# Mutating a nanobody against a Skermanella DUF6916 protein

The target is a DUF6916 domain-containing protein from Skermanella.

Target sequence: MTDASPDLLVTENFTPLIGQQFSIIHPEVPAEFTLRLTSTYDPSKGASHPKFRKPLTLLFRGPAEPLLLEGAYDIQTEGFGPVRLHIVPTQTPDREENGMGYHICIN

Starting nanobody, numbered sequentially: QVQLQESGGGLVQPGGSLRLSCAASGSTSSILVMGWYRQAPGKQRELVAAIGVGGGTYYADSVKGRFTISRDNAKNTVYLQMNSLKPEDTAVYYCTAIDLRELTMYWGQGTQVTVSS

Folding the sequences together gives this model.
């Protein structure tokens, strides 16, 4: 039985993934390049959208260099993927200390 | 599509233990998180525990220290070990799986857990 009700999907569902590393399958991305999930964000929290899925944003840190340009990439980790997702770099004032920030919006 | 089959519910006395199982089948390679919700009569469904592909876990405060979630990747099966059960744990327990491609939660049919003297 399947219930496709996104209103029961909460950010706590993703707490188990904090710190999880994902690799990218792309010919121009080094094999050792990984994104580490650092948080999740639901910009529509508290809003009702019966006709649309609620957006979910996954926030990641990657290496300070190289910069991954905005685009669609296959991501994977042991037991998951590849799954093609749109990845966007974010303003990252602490890039040199803590790596480059990225987000993925899932709609 | 993903199908989830729960087992292991039943009637138990306070202080007792039960182990729930949830076997996943179908297109499971995009499942990022599996977990358990519960719904007591007259209450909303609540997330009880979740486990990620890397083994990280989440527990609701009401079950921390008493419940343990685990997974067997080879069998695509998730377990909830419930110890020190209380009457307040009485609920239908639902297995869930989150498919990242469509941001879809799959739900099992539920298994009744009743904790009563």
């Amino acid at each position: 039985m399947t219930d496709a009700s996104p209103d029961l999907l909460v950010t706590e569902n993703f707490t188990p993934l904090i710190g999880q590393q994902f690799s990218i399958i792309h010919p121009e991305v080094p094999a050792e390049f990984t994104l580490r999930l650092t948080s999740t964000y639901d910009p529509s929290k508290g809003a009702s959208h019966p006709k649309f899925r609620k957006p979910l944003t996954l926030l990641f840190r990657g290496p300070a260099e190289p910069l991954l340009l905005e685009g669609a990439y296959d991501i994977q980790t042991e037991g998951f993927g590849p799954v093609r997702l749109h990845i966007v770099p974010t303003q990252t004032p602490d890039r040199e200390e803590n790596g480059m920030g990225y987000h993925i919006c899932i709609n | 599509q993903v199908q989830l089959q729960e087992s292991g519910g039943g009637l138990v006395q306070p202080g007792g233990s039960l182990r729930l199982s949830c076997a996943a089948s179908g297109s499971t390679s995009s499942i990022l998180v599996m977990g358990w919700y519960r719904q007591a009569p007259g209450k909303q469904r609540e997330l009880v525990a979740a486990i990620g592909v890397g083994g990280g876990t989440y527990y609701a405060d009401s079950v921390k220290g008493r419940f343990t979630i685990s997974r067997d990747n080879a069998k695509n099966t998730v377990y909830l070990q419930m110890n020190s059960l209380k009457p307040e744990d009485t609920a239908v327990y639902y297995c869930t799986a989150i498919d990242l491609r469509e941001l879809t939660m799959y739900w099992g049919q539920g298994t009744q857990v009743t904790v009563s003297s």

All structures and binding effects here are computed, not measured.

## Arg101→Lys

The nanobody's Arg101, in CDR3, rests against the target's Val83. Does lysine tighten or loosen predicted binding?

Seemingly neither. Lysine keeps the Val83 contact, probably because it offers a similarly long hydrocarbon stem.

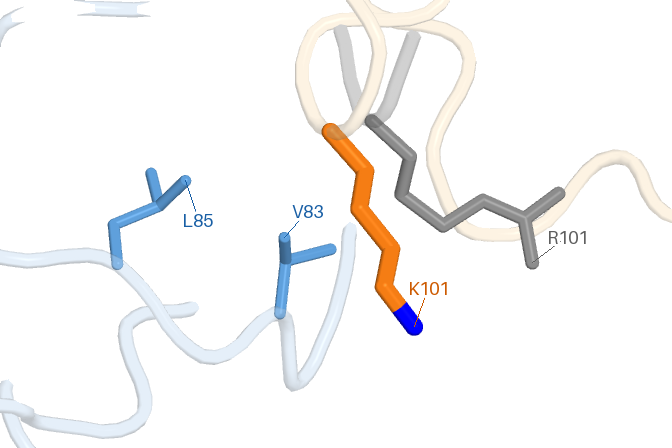
Arg101→Lys beside the target's Val83 and Leu85, with the old side chain gray, the new one orange and target residues blue. Throughout, dashed lines are the polar contacts of just the one model drawn; the description keeps to bonds found in a majority of the models.

## Tyr58→Phe

Tyr58, in CDR2, lies on the target's helical Glu12, Thr15 and Pro16. Should the phenylalanine mutant bind worse than the incumbent, still the starting design?

No, about the same. The ring covers the same residues, suggesting that the hydroxyl adds little.

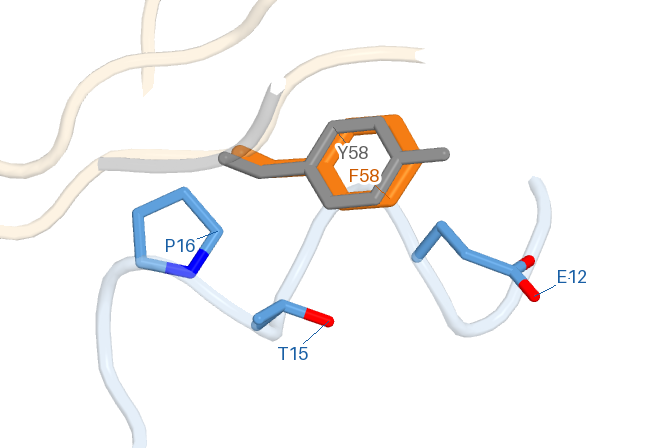
Tyr58→Phe with the target's Glu12, Thr15 and Pro16.

## Gly56→Gln/Glu102→Leu

Gly56 in CDR2 grazes the target's Pro16, and the backbone of Glu102 in CDR3 hydrogen-bonds to its Arg53. What is the predicted effect of glutamine and leucine?

None. Gln56 settles onto Pro16, while Leu102 finds no stable partner. The nanobody adds contacts with the target's Glu78 and Phe80 but loses others, including a hydrogen bond to Gln20. Gains and losses may cancel.

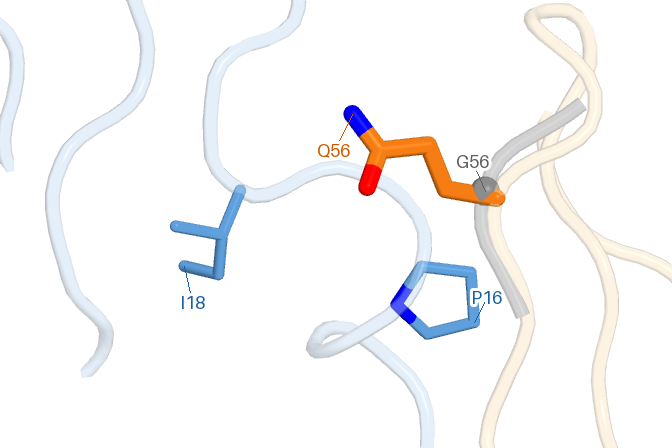
Gly56→Gln near the target's Pro16 and Ile18.

## Ser30→Gly

Ser30, in CDR1, only brushes the target's Phe80 and Val83. With glycine, is modelled binding tightened or loosened?

Tightened, by the look of it, and this mutant becomes the incumbent. Gly30 is just as peripheral, and the nanobody's Met105 leaves the target's Leu9, so contacts do not explain the gain. Perhaps the loop settles more easily without the serine side chain.

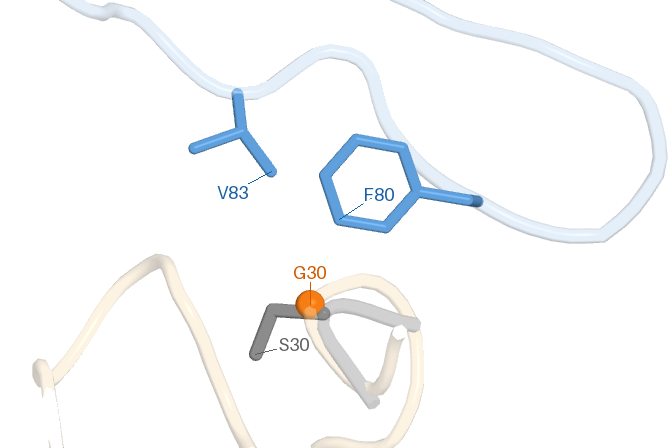
Ser30→Gly beside the target's Phe80 and Val83.

## Gly56→Lys

Gly56 still skims the target's Pro16. Should a lysine here bind worse than the incumbent?

Yes, worse in the prediction. Lys56 leans on Pro16 and hydrogen-bonds to the backbone of the target's Ile18, but the nanobody shifts. Its Leu100 trades the target's Phe80 for Leu85, and its Arg101 loses a hydrogen bond the incumbent makes to the Pro82 backbone. The shift may cost more than the lysine earns.

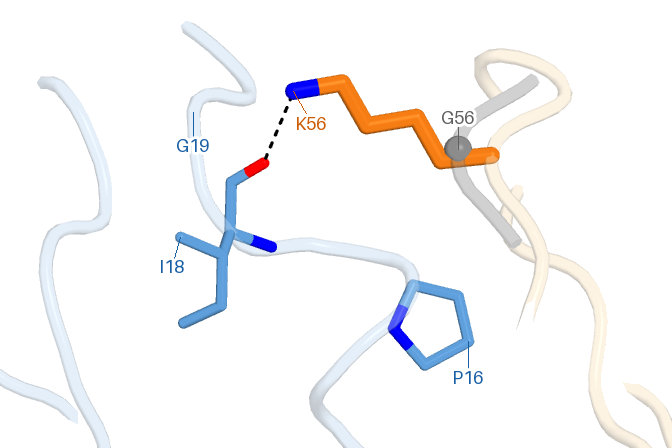
Gly56→Lys with the target's Pro16, Ile18 and Gly19.

## Leu32→Ser/Ile98→Gln

Leu32 in CDR1 nestles against the target's Leu17, Phe22 and Phe80, while Ile98 in CDR3 meets its Asn13 and Phe14. What verdict describes the predicted effect of serine and glutamine?

Collapse. The mutant fares far worse, with no reliable binding arrangement. Both changes offer polar groups to a largely oily surface, and either could be responsible.

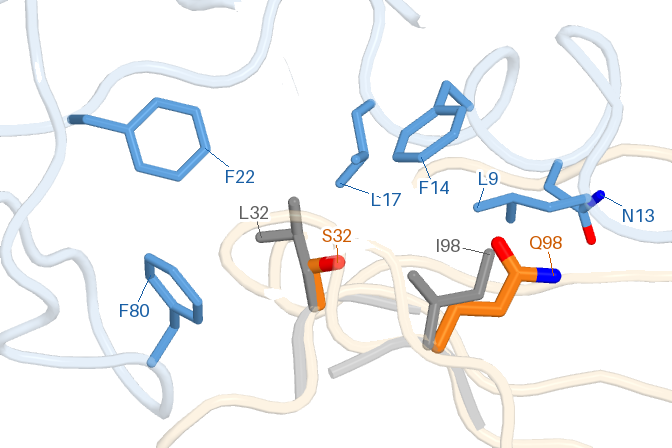
Leu32→Ser/Ile98→Gln laid onto the earlier pose, with the target's Leu9, Asn13, Phe14, Leu17, Phe22 and Phe80.

## Gly52→Phe/Leu103→Pro

Gly52 in CDR2 sits just within reach of the target's Pro16 and Leu17, and Leu103 in CDR3 contacts its Ile106. Do phenylalanine and proline tighten or loosen predicted binding?

They loosen it greatly, and the nanobody cannot be placed with confidence. A ring may not fit where glycine was, or proline may distort CDR3.

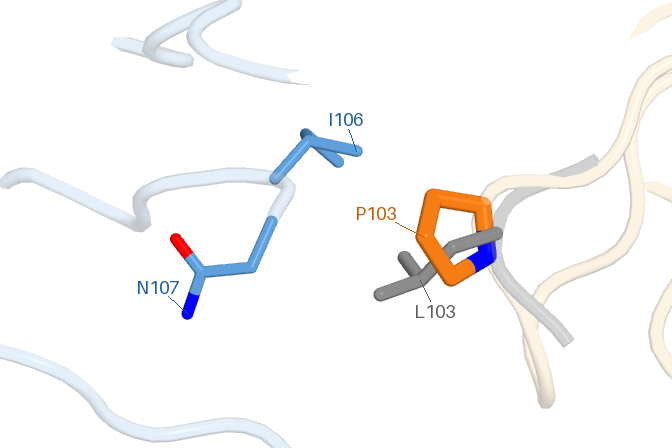
Leu103→Pro laid onto the earlier pose, near the target's Ile106 and Asn107.

## Ile31→Arg/Tyr58→Asp

Ile31 in CDR1 lightly touches the target's Gly79 and Phe80, and Tyr58 covers its Glu12, Thr15 and Pro16. Should the arginine and aspartate mutant bind worse than the incumbent?

Yes, far worse by prediction, with no convincing complex. Each change introduces a charge that could be costly to bury, and this mutant cannot tell them apart.

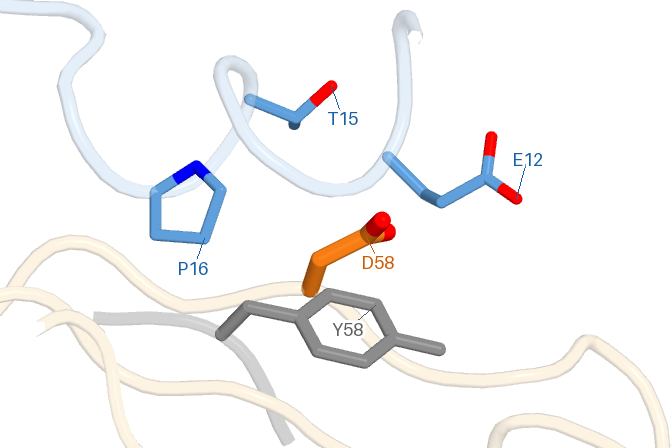
Tyr58→Asp with the target's Glu12, Thr15 and Pro16.

## Val53→Leu

Val53, in CDR2, presses on the target's Phe80. What is leucine expected to do to binding?

Decline, and a steep one. Leu53 keeps Phe80 and reaches Gly79, while the nanobody's Met105 regains the target's Leu9. However, the Arg101 bond to Pro82 disappears. Even one extra carbon may crowd this target loop.

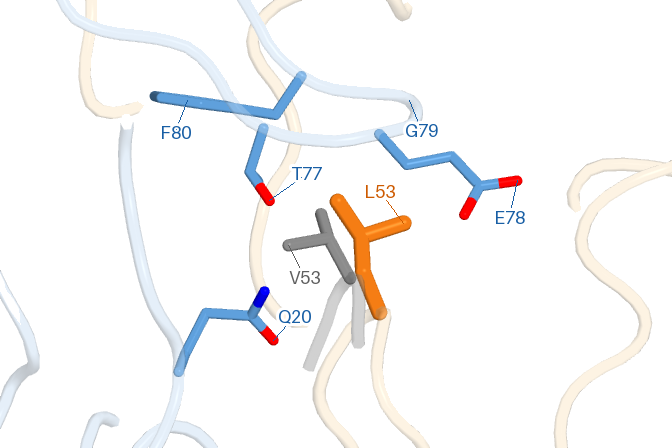
Val53→Leu beside the target's Gln20, Thr77, Glu78, Gly79 and Phe80.

## Val53→Glu/Arg101→His

Val53 contacts the target's Phe80, while Arg101 lies on its Val83 and bonds to the Pro82 backbone. With glutamate and histidine, is modelled binding tighter or looser?

Much looser, and no dependable pose emerges. Glutamate would bring negative charge near the target's Phe80 and Glu78, and histidine lacks arginine's reach. Either might do the damage.

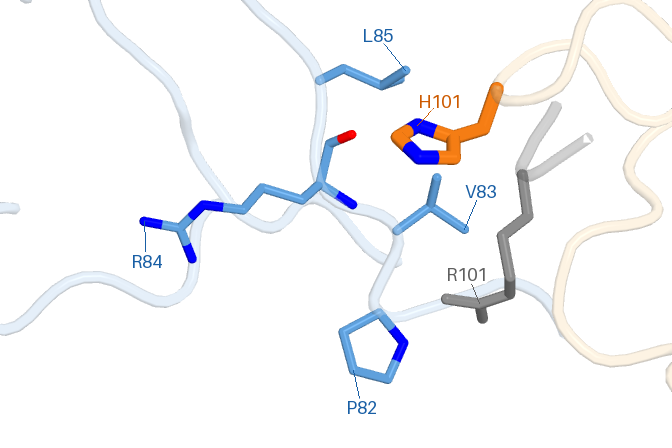
Arg101→His laid onto the earlier pose, with the target's Pro82, Val83, Arg84 and Leu85.

## Val53→Ile/Gly56→Asn

Val53 sits on the target's Phe80, and Gly56 hardly meets its Pro16. Should isoleucine and asparagine bind worse than the incumbent?

Yes, the prediction is worse. Asn56 contacts Pro16, but Ile53 leaves Phe80 for Gln20 and Gly79, and Arg101 again loses its bond to Pro82. This fits a size limit at position 53, though the asparagine could contribute.

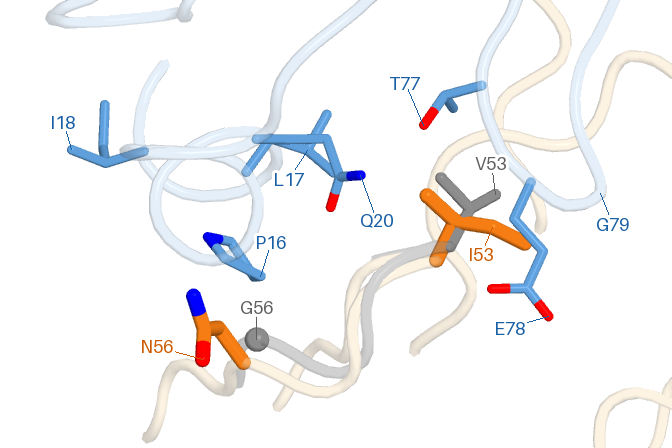
Val53→Ile/Gly56→Asn with the target's Pro16, Leu17, Ile18, Gln20, Thr77, Glu78 and Gly79.

## Tyr58→Asn/Leu103→Arg

Tyr58 spans the target's Glu12, Thr15 and Pro16, and Leu103 rests on its Ile106. What predicted effect do asparagine and arginine have?

None. Asn58 keeps Thr15 and Pro16, Arg103 only skims Ile106 and its surroundings, and the nanobody's Leu100 picks up the target's Leu85. Apparently neither the ring at 58 nor the leucine at 103 is indispensable.

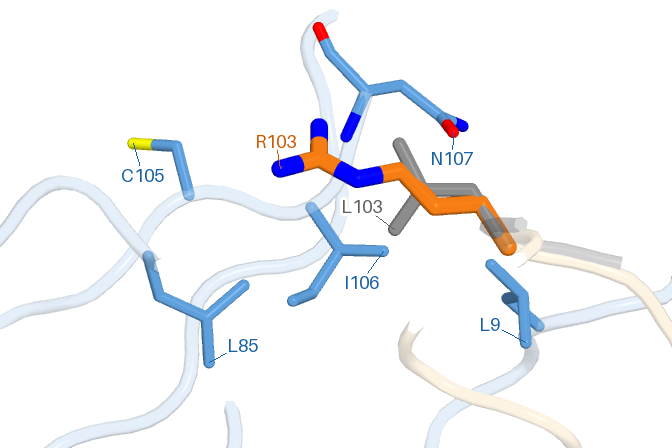
Leu103→Arg among the target's Leu9, Leu85, Cys105, Ile106 and Asn107.

## Tyr58→Asn/Leu100→Tyr

Tyr58 lies along the target's helix, while Leu100 in CDR3 touches its Phe80. Do asparagine and tyrosine tighten or loosen predicted binding?

They loosen it sharply. Asn58 holds only Thr15. Tyr100 moves to Phe14 and Leu17 and hydrogen-bonds to the Asn13 backbone, while the nanobody's Ile98 loses Phe14. Since Asn58 was tolerated in the previous mutant, the likelier cause is a bulky tyrosine displacing its neighbor.

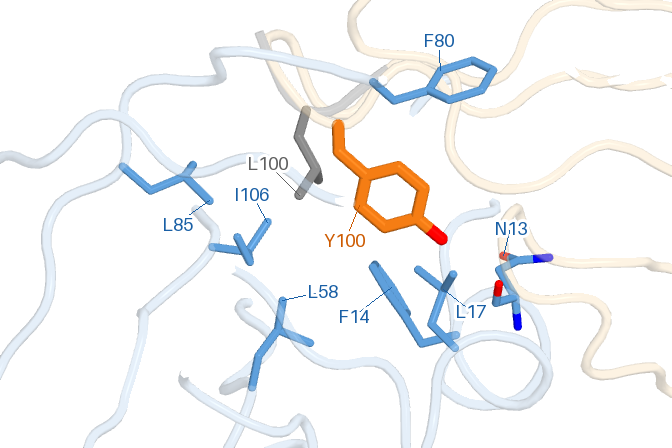
Leu100→Tyr with the target's Asn13, Phe14, Leu17, Leu58, Phe80, Leu85 and Ile106.

## Tyr58→Asp/Ile98→Leu

Tyr58 contacts the target's Glu12, Thr15 and Pro16, and Ile98 its Asn13 and Phe14. Should the aspartate and leucine mutant bind worse than the incumbent?

No, it is predicted to bind better, and both changes carry forward. Asp58 keeps Thr15 and Pro16, Leu98 spans Leu9 and Phe14, and the nanobody's Leu100 gains Leu85. Leucine's shape may suit this hydrophobic patch, though neither change is tested alone. Aspartate can evidently be accommodated, which casts suspicion on Arg31 in the earlier pairing.

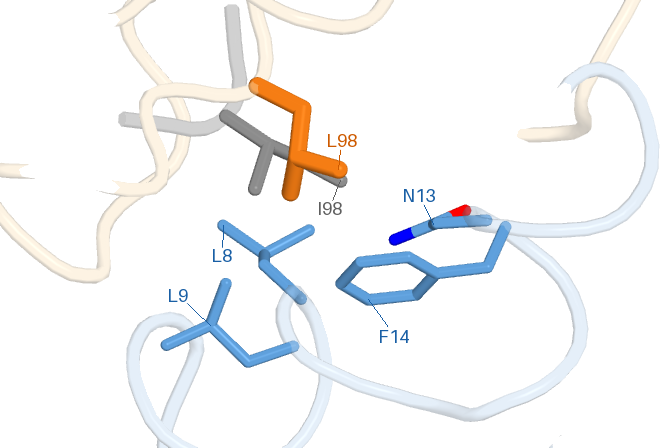
Ile98→Leu beside the target's Leu8, Leu9, Asn13 and Phe14.

## Val33→Trp/Thr104→Asn

Val33 in CDR1 sits against the target's Leu17, while Thr104 in CDR3 grazes its Leu9. What verdict sums up the expected effect of tryptophan and asparagine?

Decline. The drop is large, and the model finds no trustworthy placement. Tryptophan probably overfills the space against the helix, although Asn104 cannot be cleared.

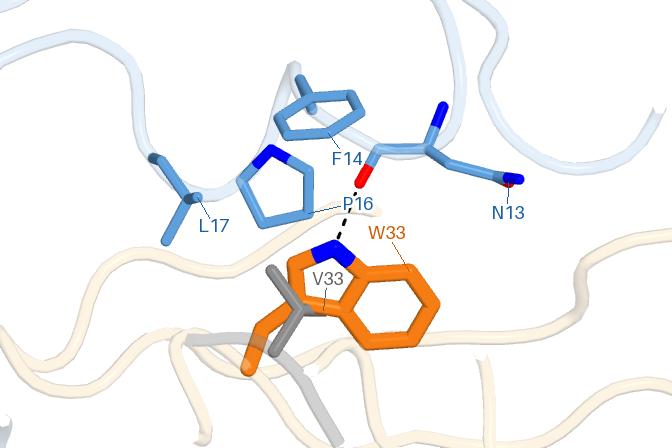
Val33→Trp with the target's Asn13, Phe14, Pro16 and Leu17.

## Gly30→Ala/Gly54→Ser

Gly30 brushes the target's Phe80 and Val83, and Gly54 in CDR2 hydrogen-bonds through its backbone to the target's Gln20. With alanine and serine, is predicted binding tightened or loosened?

Tightened, it appears, making this the new incumbent. Ala30 stays peripheral, while Ser54 hydrogen-bonds to both Gln20 and Glu78. The nanobody's Val33, Val53 and Asn73 gain the target's Pro16, Glu78 and Phe80 respectively, although Leu100 lets go of Phe80 and Ile106. Serine's small hydroxyl is a plausible source of the gain, but alanine may share the credit.

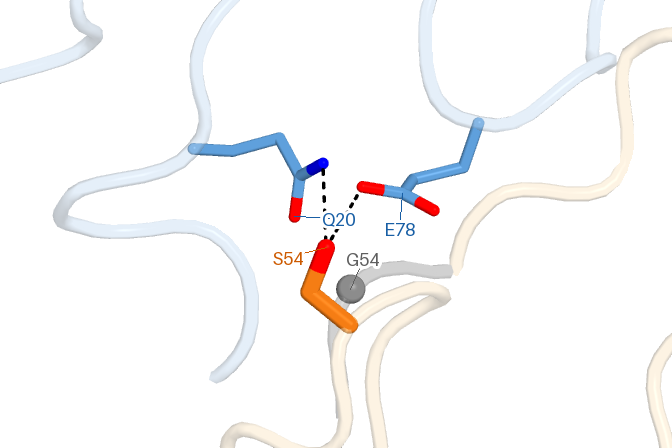
Gly54→Ser with the target's Gln20 and Glu78.

## Leu98→His/Arg101→Lys

Leu98 now meets the target's Leu9, Asn13 and Phe14, and Arg101 engages its Pro82 and Val83. Should histidine and lysine bind worse than the incumbent?

Yes, far worse in the model, which yields no credible pose. Lysine was harmless in the starting design, so a polar histidine on the hydrophobic patch is the stronger suspect. Still, Arg101 has since acquired a hydrogen bond that lysine might not keep.

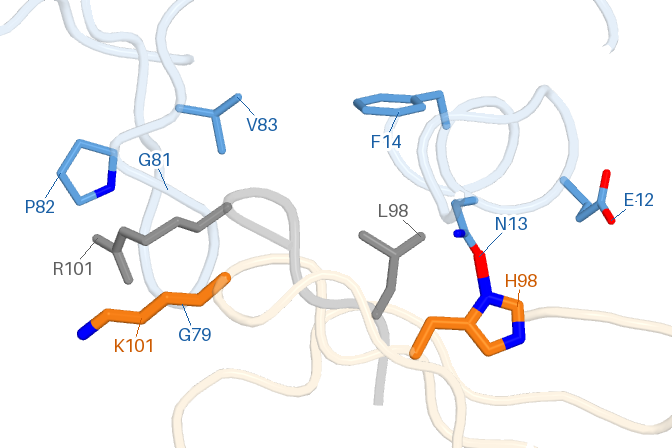
Leu98→His/Arg101→Lys laid onto the earlier pose, with the target's Glu12, Asn13, Phe14, Gly79, Gly81, Pro82 and Val83.

## Ser54→Ile/Asp58→Glu

Ser54 bonds to the target's Gln20 and Glu78, and Asp58 rests on its Thr15 and Pro16. What should isoleucine and glutamate do to predicted binding?

Weaken. The loss is severe and leaves the pose undetermined. Isoleucine adds bulk and cannot make side-chain hydrogen bonds, while the longer glutamate might approach the like charge of the target's Glu12. Either could explain it.

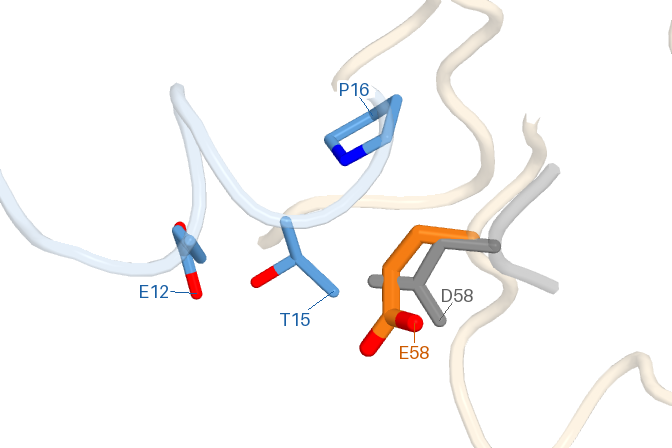
Asp58→Glu with the target's Glu12, Thr15 and Pro16.

## The resulting nanobody

The best design carries Ser30→Ala/Gly54→Ser/Tyr58→Asp/Ile98→Leu. It has a confidently modelled interface and is predicted to bind far better than the start.

Final sequence: QVQLQESGGGLVQPGGSLRLSCAASGSTSAILVMGWYRQAPGKQRELVAAIGVSGGTDYADSVKGRFTISRDNAKNTVYLQMNSLKPEDTAVYYCTALDLRELTMYWGQGTQVTVSS

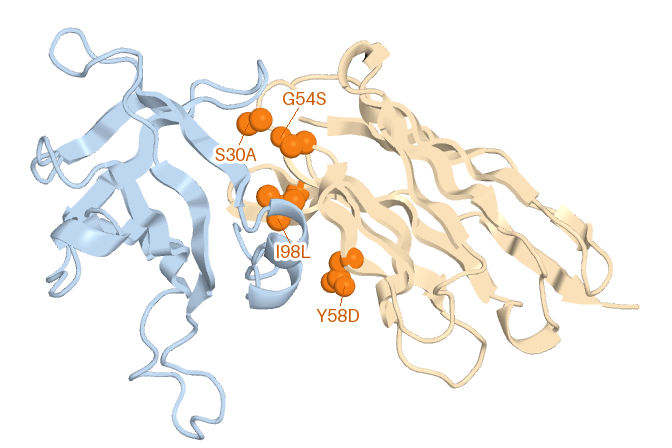
The whole final complex, with the target pale blue, the nanobody pale orange and side chains that differ from the start as orange spheres.

## What this target wants

The predictions favor medium-sized aliphatic side chains on the target's hydrophobic surface. The nanobody's Leu32 covers the target's Leu17, Phe22 and Phe80, Val33 meets Pro16 and Leu17, Val53 sits on Glu78 and Phe80, Leu98 lies on Leu9 and Phe14, and Leu100 reaches Leu85.

Around this core, they favor hydrogen bonds from the nanobody's Ser54 to the target's Gln20 and Glu78, from Arg101 to the Pro82 backbone, from Tyr37 to Asn13, and between the backbones of Ser29 and Gly81. Position 30 does well with glycine or alanine. Position 58 is more permissive, with aromatic or short polar residues appearing in mutants that hold up.

The clearest things to avoid are leucine at 53 and lysine at 56, each unfavorable alone. Paired changes also argue, less directly, against large rings at 33, 52 and 100, polar residues at 32 and 98, arginine at 31, a bulky hydrophobe at 54 and proline at 103. In these predictions, a close fit seems to matter more than added contact.